Side-chain changes in a minibinder against a 2EXR domain-containing protein

A tryptophan, set among helical leucines and isoleucines and near loop phenylalanines, marked the binding site on the target, a 2EXR domain-containing protein from Leotiomycetes. The binder was a 65-residue helical miniprotein. All structures and effects described here were predicted, and none was measured.

Target sequence: MSTLSTFHVFPTLPVEIRLKIWSLLLLIPRTVVCTQNVLTDAAPRVIKVWETDTPSPPLLHVNRESRYEALAIYAPYFATPSSQRPIYLSLSQDAVRFKDSILPYIPDAPLHEIQHMVTDTKDCAYFGYYHMGTLKKMKSLRELEIYAERGSVYGGGDADRFINLLVAEFEDAMETDPGWECPKIRIIDAQTEKDLRFIEGGAKIPGWVPETVFHEYDDDY

Starting binder: MSRAFLDVLFDFILEIIKAMRPFVSEETYQRLVEAHHKWRRKARRKGMSEEELDEFLRELAEILR

A model of the two together, with the target as the first chain:
């Protein structure tokens, strides 16, 4: 093993200790926010590119050894011929966050490989109608967090009704497509960040009676 | 772990933290340095087990998150 190019002190530690340090410092589950923006210098053509403000993992940049270990778990995603800035993700540990409006445009590789997704929706009553097809294509998805805004239903009128409709859409999707492995789903109030509902991936909660629970909340009819 | 090994280990980790400085916020850098200093003092007084090394490294990872 040759001496590390940046750190002349490193060769004095056993390699197994250095590898342990790299592996533990790479155990950083992140939520990476991905956006789709229009490339401004391509007019009159509309070219969309994927971007993130989430910093790339710093161990990609410390030295050759740390970069080699980081690249074993981080891969570039969302690069296109017109975009030269990939987004580095470790999809086994990272969550990826999208606004619901860009879900239909997720490229095939991240679409099939994302395990943990967070999404924001302003229209939870229609989220299932617009996006259930995309969710069913996400073959590795295990956990989904939906941050729901309570726009026109603020004040408690029909807020739970729209959330109940979203839950029913997931239940209907599981019934009509029994081969689909529905992820664990948390539906979260975007303003308060409190959990509103939980769906236990493809399985009904044992002993739970949804209509009785919802009437006990007295959210009205 | 021996005192001499721990000194080399903490010097190594400090060099990693310094190399990260251009790639993290100044607040993150200062938190990494403070954690390094805290753990190095503890190790000098009481030594350090492998479990404590894991705890230290996980604290650094959390700061980097």
């Amino acid at each position: 093993m040759s001496t590390l190019s940046t750190f002349h002190v490193f060769p004095t530690l056993p390699v197994e200790i250095r590898l342990k340090i790299w592996s533990l410092l790479l155990l950083i589950p992140r939520t990476v926010v991905c956006t789709q923006n229009v490339l401004t210098d391509a007019a009159p053509r509309v070219i969309k590119v994927w971007e993130t403000d989430t910093p790339s993992p710093p161990l990609l940049h410390v030295n050759r050894e740390s970069r080699y270990e980081a690249l074993a778990i981080y891969a570039p995603y969302f690069a296109t011929p017109s975009s030269q800035r990939p987004i580095y993700l470790s999809l086994s540990q990272d969550a990826v966050r999208f606004k619901d409006s860009i879900l239909p445009y997720i490229p095939d590789a991240p679409l099939h490989e994302i395990q943990h997704m967070v999404t924001d929706t302003k229209d939870c009553a229609y989220f299932g109608y617009y996006h259930m097809g995309t969710l069913k294509k996400m073959k590795s998805l295990r956990e989904l967090e939906i941050y729901a805004e309570r726009g026109s239903v603020y004040g408690g009128g029909d807020a739970d009704r729209f959330i109940n409709l979203l839950v029913a859409e997931f239940e209907d999707a599981m019934e009509t497509d029994p081969g689909w492995e529905c992820p664990k789903i948390r539906i979260i109030d975007a303003q308060t960040e409190k959990d509103l509902r939980f769906i236990e991936g493809g399985a009904k909660i044992p002993g739970w009676v949804p209509e009785t629970v919802f009437h006990e909340y007295d959210d009205d009819y | 772990m021996s005192r001499a090994f721990l000194d080399v280990l903490f010097d190594f980790i400090l060099e990693i933290i310094k190399a990260m400085r251009p790639f993290v916020s100044e607040e993150t850098y200062q938190r990494l340095v403070e954690a390094h200093h805290k753990w190095r003092r503890k190790a000098r007084r009481k030594g350090m087990s492998e479990e404590e090394l894991d705890e230290f490294l996980r604290e650094l990872a959390e700061i980097l998150r």

The binder's first helix lay across target Phe7, Phe10, Leu13, Ile21 and Trp22, while its third helix met target Lys20, Leu24, Leu25 and Ile28. Each design changed the template, meaning the best binder up to that point, and was compared with it.

Computationally, the binder carrying p.Ala19Val in the first helix bound less well than the template. Alanine had rested against target Phe7 and Val62, whereas valine only grazed target Thr3, Leu25 and Pro58. The binder shifted, and its Phe23 left target His61, suggesting too little room for a branched side chain.

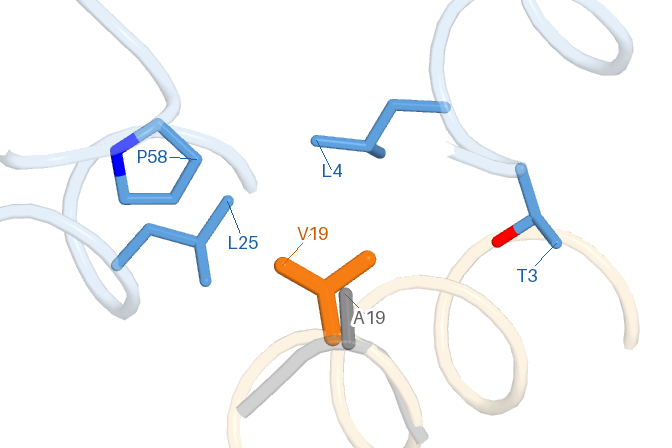
The p.Ala19Val site, with the old binder overlaid on the new pose, shows the old side chain in gray, the new in orange and target Thr3, Leu4, Leu25 and Pro58 in blue. In every panel, a dashed line is a polar contact in that particular model; the text follows the consensus of the predictions, so the two can differ.

When p.His36Tyr was modeled in the second helix, the complex was stabilized, and this design became the template. Neither histidine nor tyrosine made steady contact with the target, so the contacts did not explain the gain.

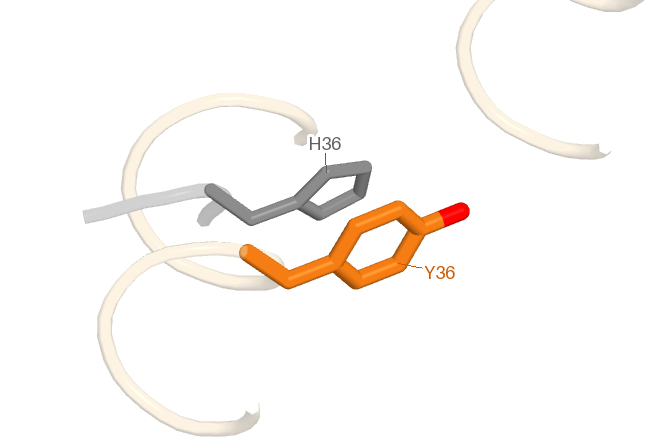
The p.His36Tyr change is shown with no target residue near enough to draw.

With p.Asp54Glu introduced in the third helix, the predicted verdict was improvement, and the change was carried forward. Aspartate had formed a salt bridge with target Lys20. Glutamate kept that bridge and also lay against target Lys20 and Leu24, so its extra methylene probably supplied useful nonpolar contact.

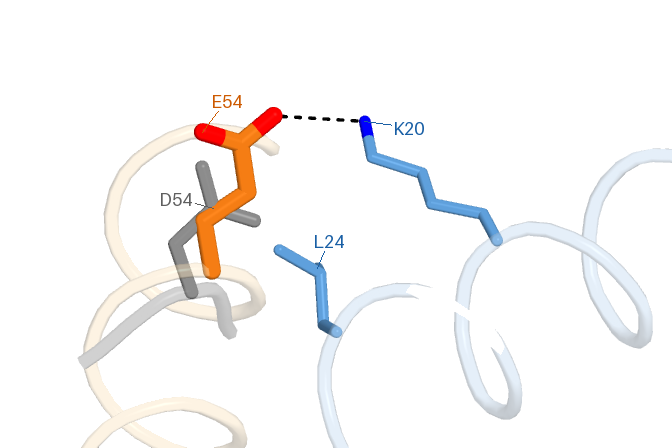
The p.Asp54Glu change is shown with target Lys20 and Leu24.

The variant combining p.Phe5Leu and p.Ile16Thr, both in the first helix, was a stronger predicted binder and became the template. Phenylalanine had covered target Leu13, Pro14 and Ile17, which leucine only brushed. Threonine, like isoleucine, met target Trp22 and Val62. Nearby, binder Val8 reached target Phe10, binder Phe12 reached target Phe7, and binder Glu15 gained a hydrogen bond to the backbone of target His8. Smaller side chains may have let the helix settle against this loop, but neither change could be credited alone.

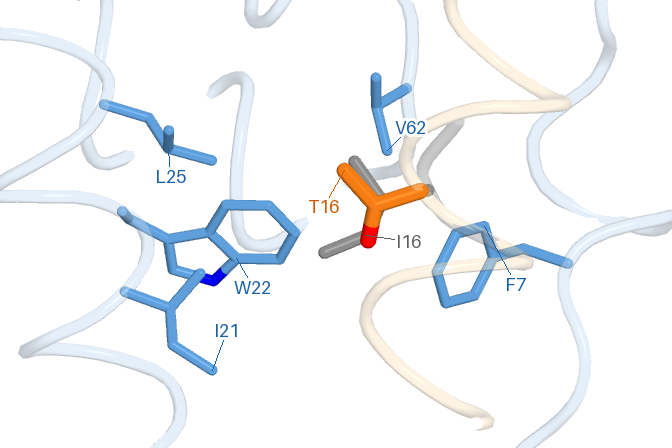
The p.Ile16Thr change is shown with target Phe7, Ile21, Trp22, Leu25 and Val62.

Per the model, p.Phe12Trp in the first helix sharply lowered affinity. Phenylalanine had sat among target Phe7, Phe10, Leu13, Arg18, Ile21 and Trp22. Tryptophan kept these neighbors except Phe7, but binder Glu15 lost its hydrogen bond to target His8. The larger ring probably overfilled the pocket and disturbed the fit against the loop.

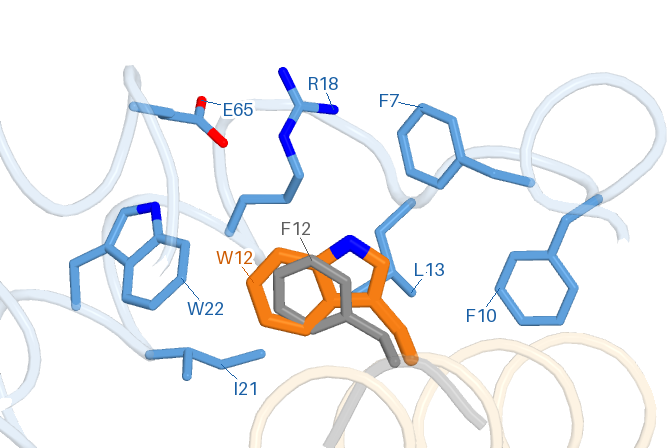
The p.Phe12Trp change is shown with target Phe7, Phe10, Leu13, Arg18, Ile21 and Trp22.

The next design, p.Met20Leu in the first helix, was expected to weaken binding greatly. Methionine had contacted target Pro58 and Leu59; leucine kept Pro58 but exchanged Leu59 for Val62, and binder Glu15 again lost target His8. A flexible, unbranched chain appeared to suit this spot better than a branched one of similar size.

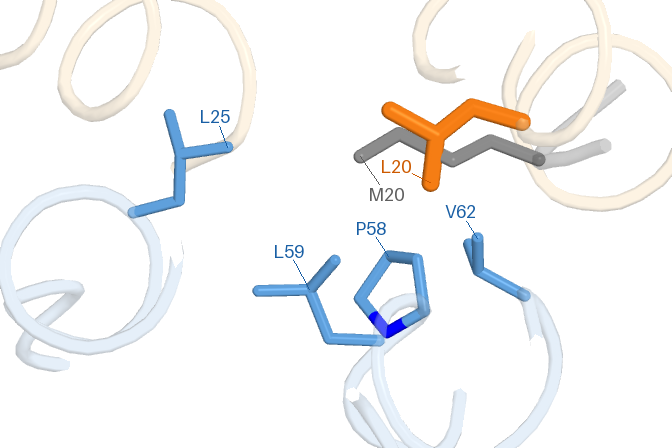
The p.Met20Leu change is shown with target Leu25, Pro58, Leu59 and Val62.

The binder carrying p.Val8Arg and p.His37Gly compared unfavorably with the template in the calculation. Valine, in the first helix, had lain against target Phe10 and Leu13, while arginine only skimmed target Pro11, Thr12 and Leu13. Position 37, in the second helix, had no steady target contact with either residue. Charge on a nonpolar patch or a helix loosened by glycine could have been responsible.

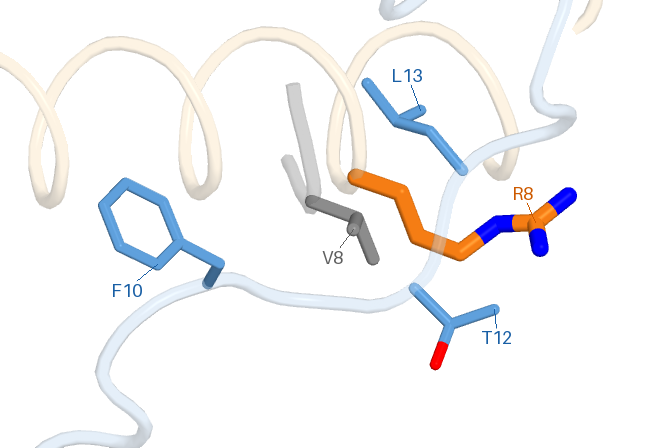
The p.Val8Arg change is shown with target Phe10, Thr12 and Leu13.

Modeling p.Phe23Gln, in the loop after the first helix, strongly destabilized the complex. Glutamine still touched target Pro58 and His61, but a polar amide probably replaced the aromatic face poorly against those rings. Farther away, binder Val8 and Asp11 lost target Phe10, and binder Phe12 lost target Phe7.

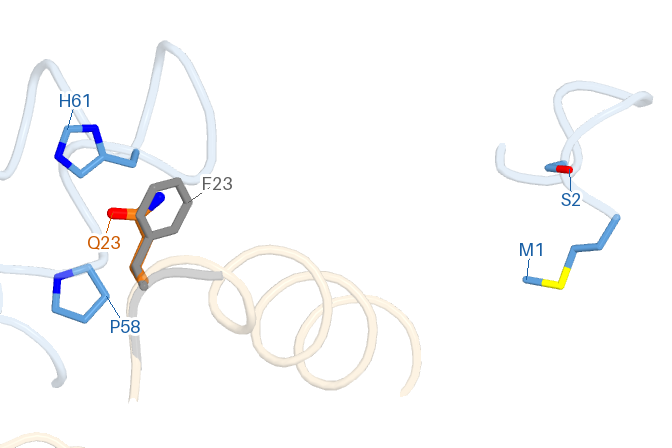
The p.Phe23Gln change is shown with target Met1, Ser2, Pro58 and His61.

When p.Thr16Val was introduced together with p.Phe23Gln, the computed verdict was severe impairment. Valine kept threonine's contact with target Trp22 but not with Val62, and glutamine again met target Pro58 and His61. Because the glutamine alone had caused a large predicted loss, valine's own effect remained unclear; it provided no rescue.

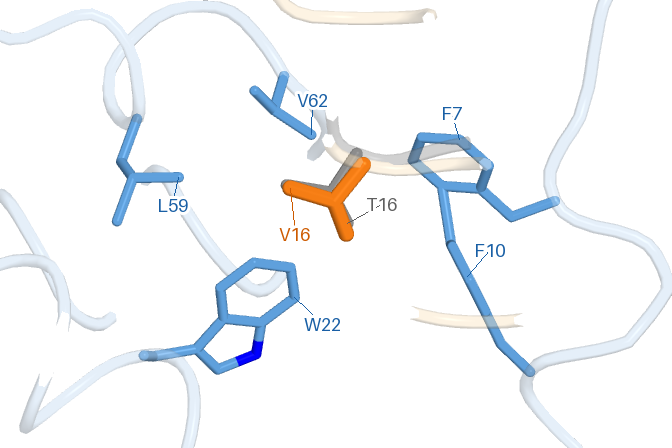
The p.Thr16Val change is shown with target Phe7, Phe10, Trp22, Leu59 and Val62.

The p.Ile13Trp variant, set against the template, was a far weaker predicted binder. Isoleucine, in the first helix, had contacted target Ile21. With tryptophan the binder could not be placed reliably, so its contacts were unknown, although the indole may simply have been too bulky.

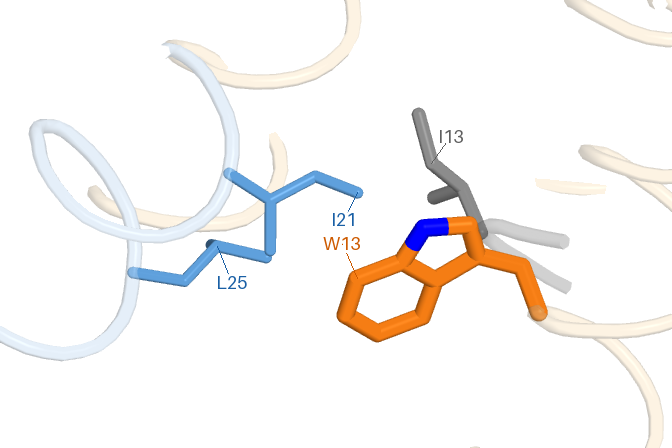
The p.Ile13Trp change is shown with target Ile21 and Leu25.

According to the model, p.Glu15Phe in the first helix greatly reduced affinity. Glutamate had lain along target Phe7, His8 and Phe10 and hydrogen-bonded to the His8 backbone. Phenylalanine, whose side chain cannot form that bond, found no steady partner despite the nearby aromatic rings. Binder Val8 and Asp11 also lost target Phe10.

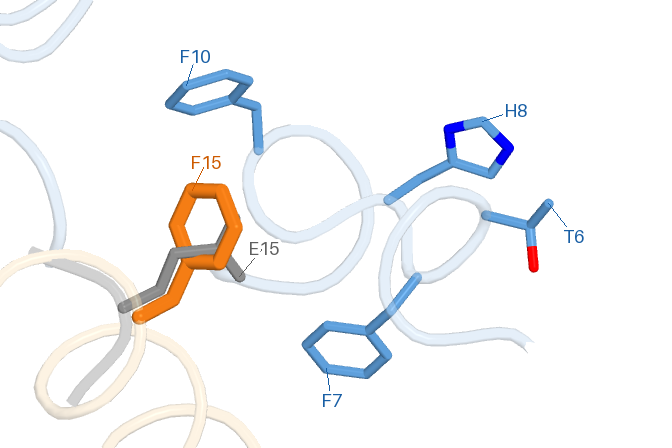
The p.Glu15Phe change is shown with target Thr6, Phe7, His8 and Phe10.

The prediction for p.Glu54Lys was that binding stayed about the same, and the template kept glutamate. Lysine gave up the salt bridge with target Lys20 but retained target Leu24, while some first-helix contacts rearranged. Glutamate and lysine both reached Leu24, which aspartate had not, suggesting that length mattered more than charge here.

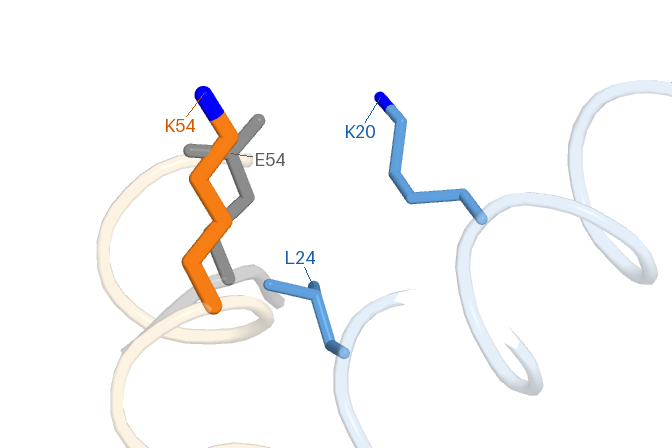
The p.Glu54Lys change is shown with target Lys20 and Leu24.

Computationally, the binder carrying p.Met20Ile bound far less well than the template. Methionine had reached target Pro58 and Leu59, but isoleucine yielded no trustworthy arrangement of the complex. Together with the leucine design, this suggested that branching fitted poorly here and that hydrophobicity alone was insufficient.

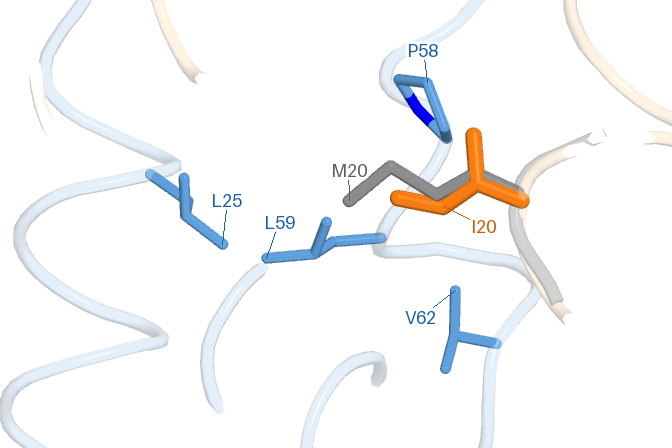
The p.Met20Ile change is shown with target Leu25, Pro58, Leu59 and Val62.

When p.Glu15Tyr was modeled, the complex was destabilized, though less than with phenylalanine. Tyrosine retained target Phe10 but lost glutamate's contacts with target Phe7 and His8, including the backbone hydrogen bond. The remaining contact may have softened the loss, but neither ring replaced glutamate's hold on the loop.

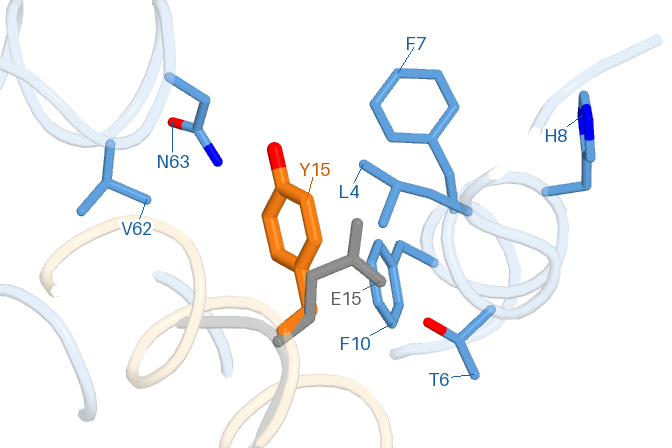
The p.Glu15Tyr change is shown with target Thr6, Phe7, His8, Phe10, Val62 and Asn63.

With p.Ala61Ser introduced in the third helix, binding was predicted to suffer. Alanine had nestled against target Leu25 and Ile28, whereas serine hydrogen-bonded to the backbone of target Leu27. That bond apparently did not repay the lost nonpolar contact, and binder Phe12 and Glu15 also lost target Phe7.

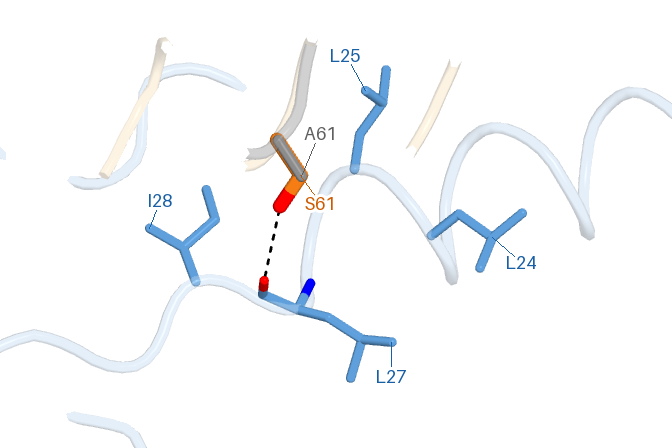
The p.Ala61Ser change is shown with target Leu24, Leu25, Leu27 and Ile28.

The variant with p.Leu9Ala and p.Glu15Lys, both in the first helix, was a weaker predicted binder than the template. Leucine had contacted target Leu13 and Ile21, while alanine merely grazed Leu13. Lysine made no steady contact, forfeiting the hydrogen bond to target His8. Either loss could have contributed, and the design did not separate them.

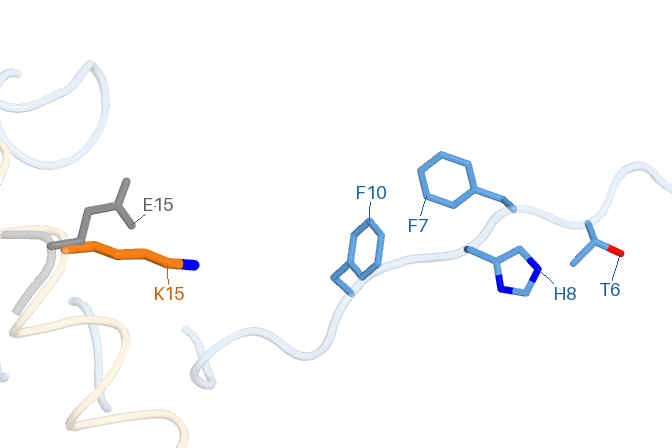
The p.Glu15Lys change is shown with target Thr6, Phe7, His8 and Phe10.

The best design overall carried p.Phe5Leu, p.Ile16Thr, p.His36Tyr and p.Asp54Glu. It was predicted to bind far better than the starting binder, with a confidently modeled interface.

Final binder: MSRALLDVLFDFILETIKAMRPFVSEETYQRLVEAYHKWRRKARRKGMSEEELEEFLRELAEILR

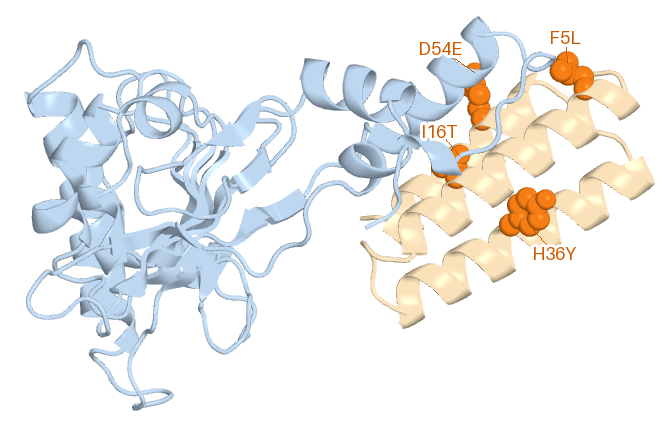
The final complex is shown with the target in pale blue, the binder in pale orange and side chains differing from the start as orange spheres.

Overall, the predictions favored a closely fitted first helix on the binder: Phe12 in the pocket formed by target Phe10, Leu13, Ile21 and Trp22, Glu15 bonded to the target His8 backbone, a small Ala19 against target Phe7 and Val62, and unbranched Met20 against target Pro58 and Leu59. They also favored aliphatic Ile13 beside target Ile21 and aromatic Phe23 against target Pro58 and His61. Binder Leu5 with Thr16, and the retention of Val8 and Leu9, were supported only by paired changes, while the benefit of Tyr36 remained unexplained. In the third helix, the model preferred a side chain at position 54 long enough to reach target Leu24, of either charge, and a small nonpolar Ala61 against target Leu25 and Ile28. It disfavored tryptophan at binder positions 12 and 13, branching at 19 and 20, aromatic rings at 15, and polar replacements at 23 and 61.